Side-chain swaps in a nanobody against a Pseudomonas UspA domain

The target, a UspA domain-containing protein from Pseudomonas: MQSLMLATDLSSAAEPALRRAAALARKYHCPWFILHVVEDETPQAGQQSAGHLERRMEMLARLAGRAPEIWIEHGDVVDQVMACARWAEVDLLVLGAGSLGGYLRDLPCEMLVVPHARNAKAA

The starting nanobody, numbered sequentially rather than by an antibody scheme: QVQLQESGGGLVQPGGSLRLSCTASESISENLPMGWYRQISGKERELVARIKLKGDGTDYSDSVKGRFTITRDNTKNTVYLQMNSLKRGDTAVYYCNAMAKEGNIAEHIWGQGTQVTVSS

Every structure and outcome here was computed, so better and worse reflect predictions and not measured affinities.

1. The first mutant carried L32G, in the binder's CDR1. Once this swap was adopted, the binder was predicted to bind the target more tightly. The leucine had rested against the target's W71, whereas glycine only grazed W71 and W87. The gains came next door: the binder's S29 formed a hydrogen bond to the target's E69, and its N31 settled against the target's F33 and E69, although its D59 drew away from W87. Losing the side chain probably let the loop lie closer to the target's strands. L32G was carried forward.

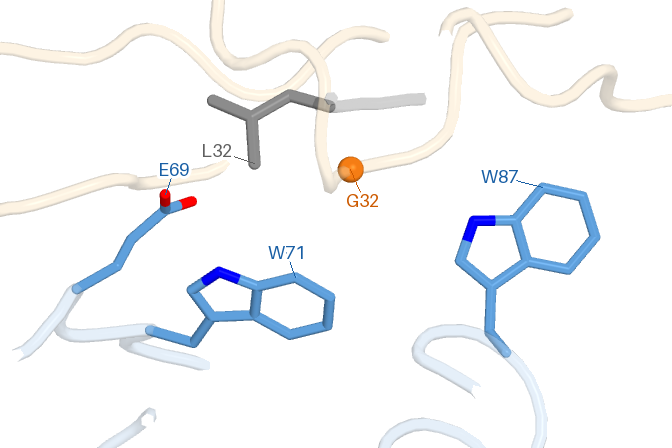
L32G near the target's E69, W71 and W87, with the old side chain in gray, the new one in orange and target residues in blue. Each close-up shows one of several predicted models, with close polar atoms joined by dashes; only those that persist from model to model count as bonds in the text.

2. Next came K52N in CDR2 together with K101Y in CDR3. This form of the binder was predicted to grip the target far less tightly than the best design so far. K52 had lain against the target's W87, hydrogen-bonded to its backbone and formed a salt bridge with E89, while K101 had a salt bridge with the target's E69. The mutant could not be placed reliably on the target. Removing two charge pairs at once was a plausible cause, but the blame could not be divided. Both lysines stayed.

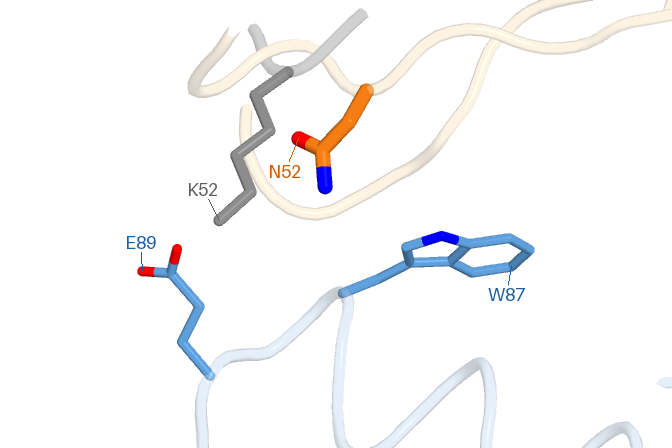
K52N with the target's W87 and E89.

3. When K101E and A106I were applied together in CDR3, binding was expected to weaken. The glutamate put a negative charge beside the target's E69, where lysine had supplied a positive one. The isoleucine leaned against E69 and kept alanine's backbone hydrogen bonds to the target's I70 and I72. Elsewhere, the binder's D59 reached the target's W87 and its N104 bonded to the backbone of P68, but CDR1 lost its hydrogen bond to E69 and its contact with F33. Charge repulsion was the likelier culprit, though this pair could not prove it. Neither swap was kept.

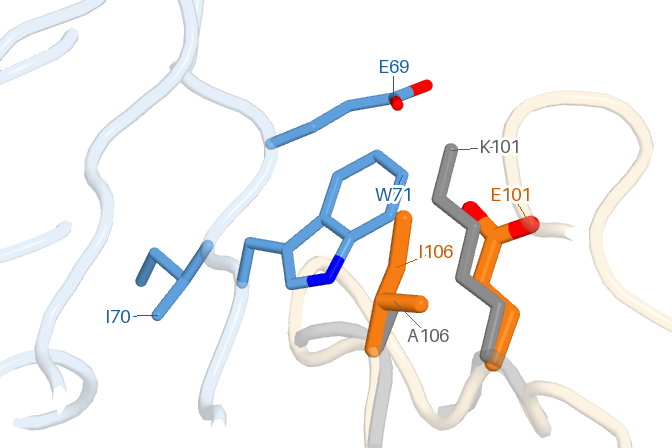
A106I and K101E with the target's E69, I70 and W71.

4. This mutant combined G32I in CDR1 with R50E in CDR2. Its predicted interaction with the target suffered badly. Glycine had sat lightly by the target's W71 and W87, and arginine had lain against W87. No trustworthy arrangement of the complex emerged, so there were no new contacts to read. Renewed bulk at position 32 or the reversed charge at position 50 could have been responsible, and both were dropped.

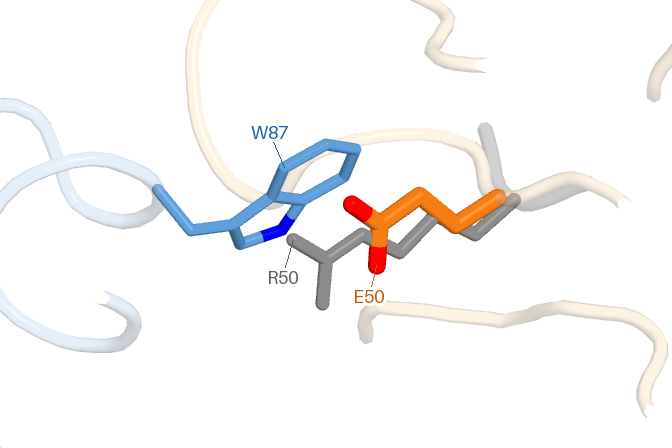
R50E with the target's W87, the mutant overlaid on the earlier design's pose.

5. With H108N adopted in CDR3, the binder was predicted to bind about as before. Histidine had both touched the target's E73 and hydrogen-bonded to it. The smaller asparagine kept only the bond, which suggested that the ring's extra contact mattered little. The best design so far was unchanged.

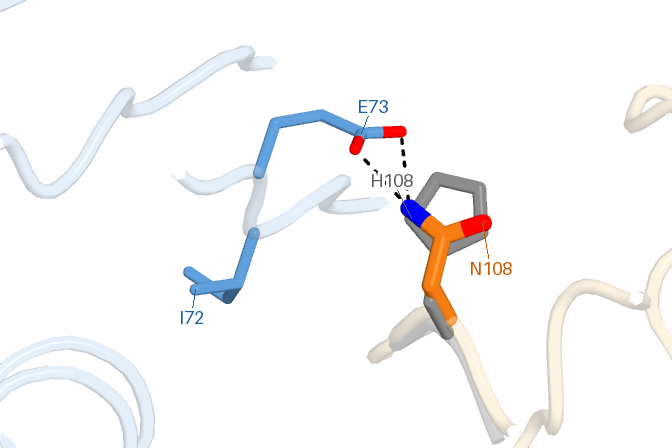
H108N with the target's I72 and E73.

6. The H108R form was predicted to grip the target about as tightly as the best design so far. Arginine replaced the hydrogen bond and ring contact with a salt bridge to the target's E73, and the binder's K52 nestled against the target's E89. A salt bridge need not pay, since charged groups give up favorable contacts with water to form one. All three side chains could partner E73, and apparently that was enough. Histidine stayed.

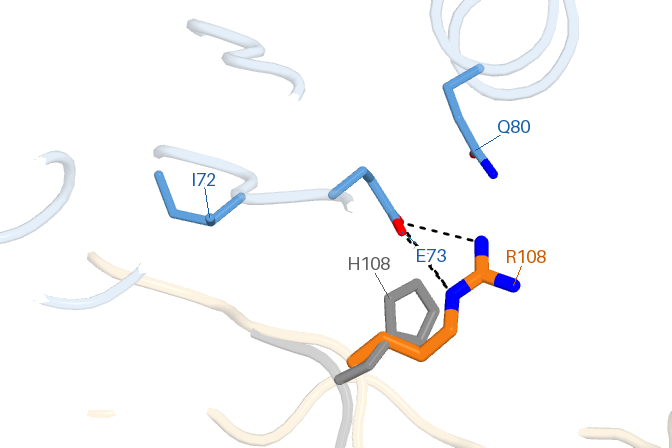
H108R with the target's I72, E73 and Q80.

7. When K101E was applied alone, the binder's modelled hold on the target weakened. The lysine's close contact and salt bridge with the target's E69 gave way to two neighboring negative charges, with no other contact changes. This swap was therefore enough to produce a setback without A106I, most likely by turning attraction into repulsion. K101 was retained.

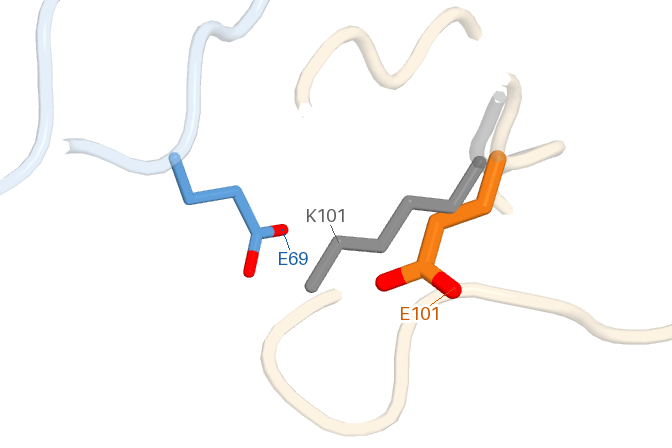
K101E with the target's E69.

8. The next mutant carried K52V in CDR2, and its predicted interaction with the target suffered. Lysine had done three jobs, lying along the target's W87, bonding to that residue's backbone and pairing with E89. Valine only brushed W87. Short and uncharged, it could replace neither the reach nor the amino group, and the site seemed to need more than a hydrophobic surface. K52 was retained.

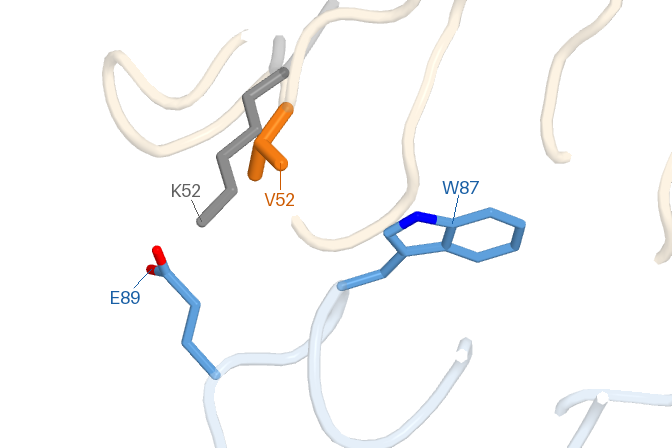
K52V with the target's W87 and E89.

9. Once I51Q was introduced in CDR2, the binder was predicted to bind more loosely. Isoleucine had hardly met the target's W87, glutamine made no lasting contact, and the binder's N31 slipped away from the target's E69. These small changes did not explain much. Position 51 usually points into a nanobody's core, so a polar side chain may have unsettled the loops. The swap was discarded.

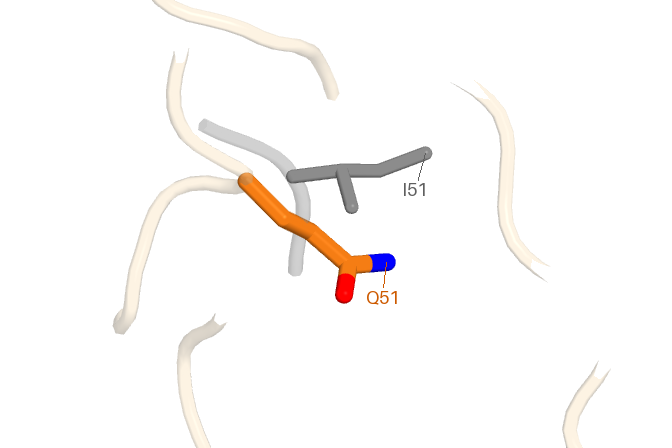
I51Q, with the old binder overlaid on the new pose and no target residue near enough to draw.

10. The R50L form, altered in CDR2, was expected to grip the target about as tightly as before. Leucine lay against the target's W87 as arginine had, and the binder's K52 gained contact with the target's E89. The positive charge at position 50 thus appeared dispensable. With no clear gain, arginine stayed.

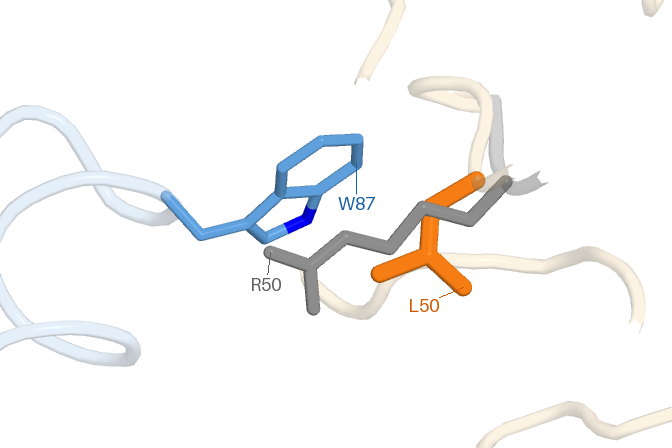
R50L with the target's W87.

11. When G32S was applied in CDR1, predicted binding weakened. Serine lost even glycine's faint contact with the target's W71 and W87. The binder's S29 also lost its bond to the target's E69, and its N31 left F33, undoing much of what L32G had brought. Since both leucine and little serine fared worse than glycine, the loop may have needed glycine's backbone freedom as much as its small size. G32 stayed.

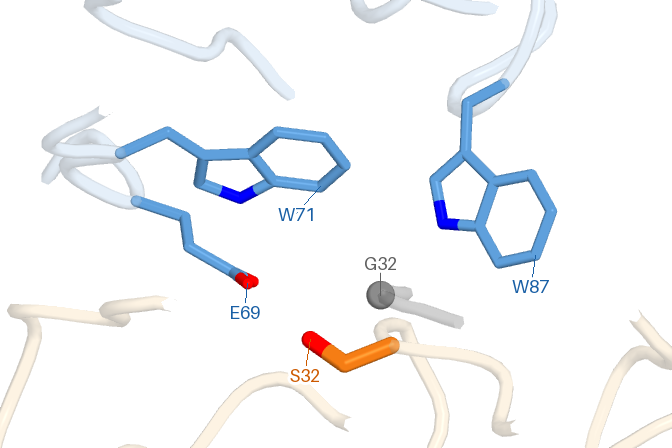
G32S with the target's E69, W71 and W87.

12. This mutant carried N104D in CDR3, and its computed interaction with the target suffered. Aspartate, like asparagine, touched the target's M57 and made a backbone hydrogen bond to I70, so the contacts offered no explanation. An added negative charge may have been unwelcome on a surface that included the target's E54 and E69. Asparagine was retained.

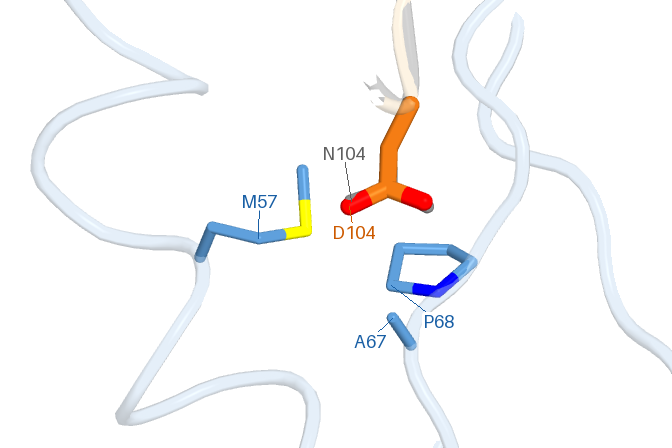
N104D with the target's M57, A67 and P68.

13. With S29W in CDR1 and I51L in CDR2, the binder was predicted to bind far more loosely. Serine had hydrogen-bonded to the target's E69, and isoleucine had only skimmed W87. The mutant found no dependable position on the target. A bulky tryptophan might have crowded CDR1, or leucine might have shifted the support beneath CDR2, but the effects could not be separated. Neither was kept.

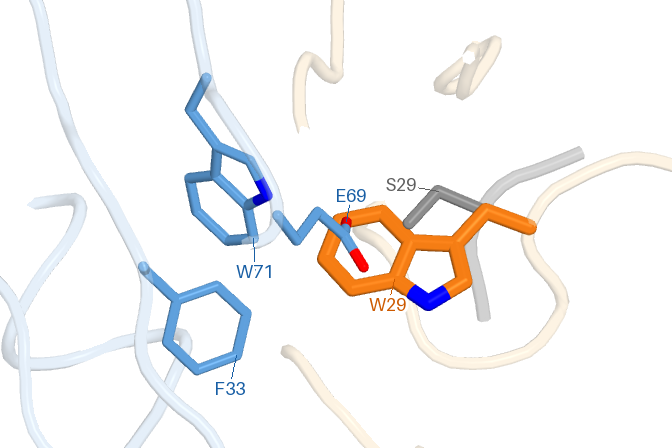
S29W with the target's F33, E69 and W71, the mutant overlaid on the earlier design's pose.

14. G32S returned, now paired with D59E in CDR2. This form was predicted to grip the target less tightly. Serine again made no persistent contact, and glutamate, despite its extra length, only grazed the target's W87 as aspartate had. The binder's K52 gained contact with the target's E89. G32S had already been a setback alone, so it could account for the result, and D59E did not rescue it. Both were dropped.

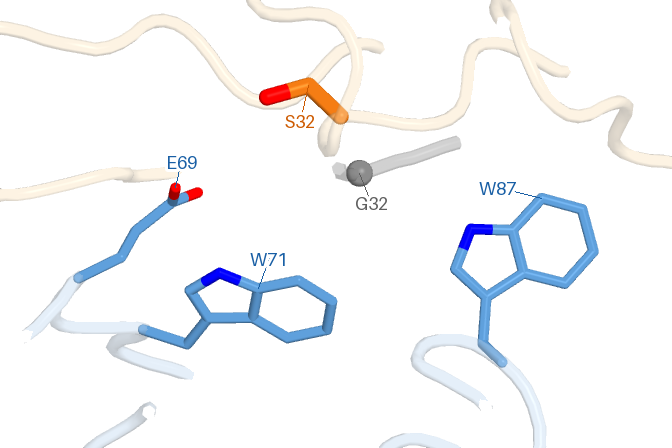
G32S with the target's E69, W71 and W87.

15. When G57M was applied in CDR2, binding was expected to strengthen. Glycine had scarcely reached the target's W87, but methionine spread across R86, W87 and E89, at the end of a helix and the loop beyond. Its long, flexible side chain probably suited both the tryptophan ring and the hydrocarbon stems of the charged residues. The binder's D59 also came against W87. The gain came even though the binder's N31 eased off the target's E69 and its R50 now sat near the target's R86, another positive charge. G57M joined L32G in the best design so far.

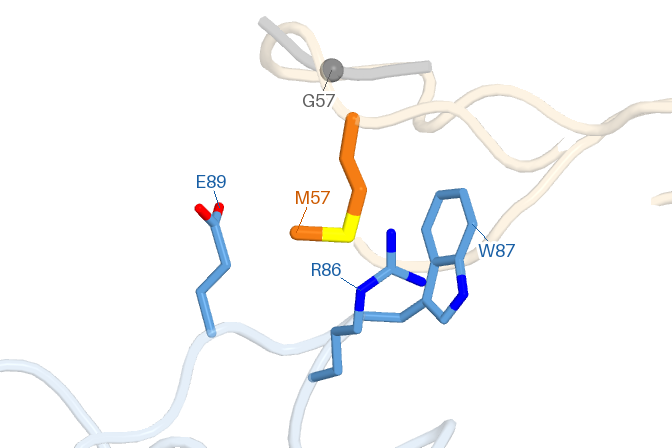
G57M with the target's R86, W87 and E89.

16. This mutant added R50G in CDR2 and G103N in CDR3, and the predicted interaction with the target benefited. Glycine at position 50 gave up most of the contact with the target's W87 but removed the positive charge beside R86. Asparagine at position 103 hydrogen-bonded to the target's helical E54, where glycine had made no regular contact. The binder's D59 also came against the target's R86, and its N104 bonded to the backbone of P68. Relieved repulsion and the new bond were both plausible contributors, and neither was tested alone. Both swaps were kept.

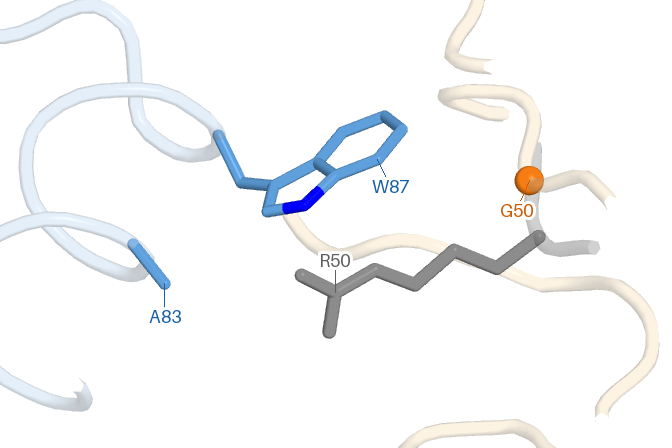
R50G with the target's A83 and W87.

The best design overall carried L32G, R50G, G57M and G103N. It was predicted to bind far better than the starting nanobody, and its interface was modelled with confidence.

Its sequence: QVQLQESGGGLVQPGGSLRLSCTASESISENGPMGWYRQISGKERELVAGIKLKGDMTDYSDSVKGRFTITRDNTKNTVYLQMNSLKRGDTAVYYCNAMAKENNIAEHIWGQGTQVTVSS

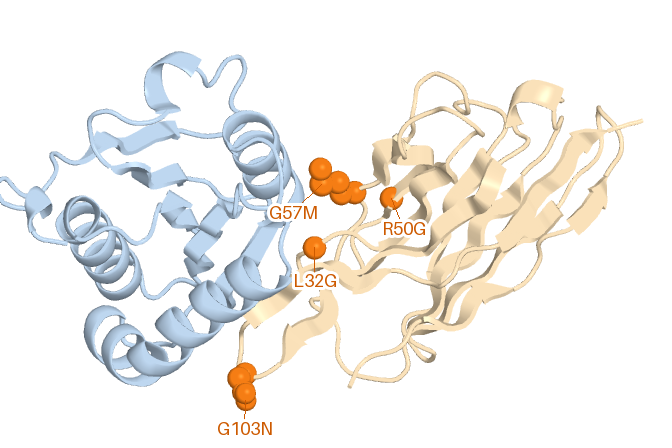
The whole final complex, with the target in pale blue, the binder in pale orange and the side chains that differ from the start as orange spheres.

What, then, did this target want? Along its strand from E69 to E73, the predictions favored a CDR3 that paired backbone to backbone, with the binder's N104 and A106 bonding to the target's I70 and I72. The binder's M99 covered the target's W71, and its I105 lay against the target's A50, E54 and I70, although neither was varied. The target's glutamates were best met by positive or neutral polar groups: K101, S29 and N31 for E69, N103 for E54, and histidine, asparagine or arginine at position 108 for E73. Glycine at binder position 32 seemed to let CDR1 take part.

Around the target's W87, the predictions favored long side chains, with the binder's K52 reaching E89 and its M57 lying across R86, W87 and E89. The binder's P33 also rested on W87, and its D59 ended in a salt bridge with R86, while position 50 needed no positive charge. The predictions argued against acidic residues at binder positions 101 and 104, a short hydrophobic residue at 52, glutamine at 51, and even a side chain as small as serine's at 32.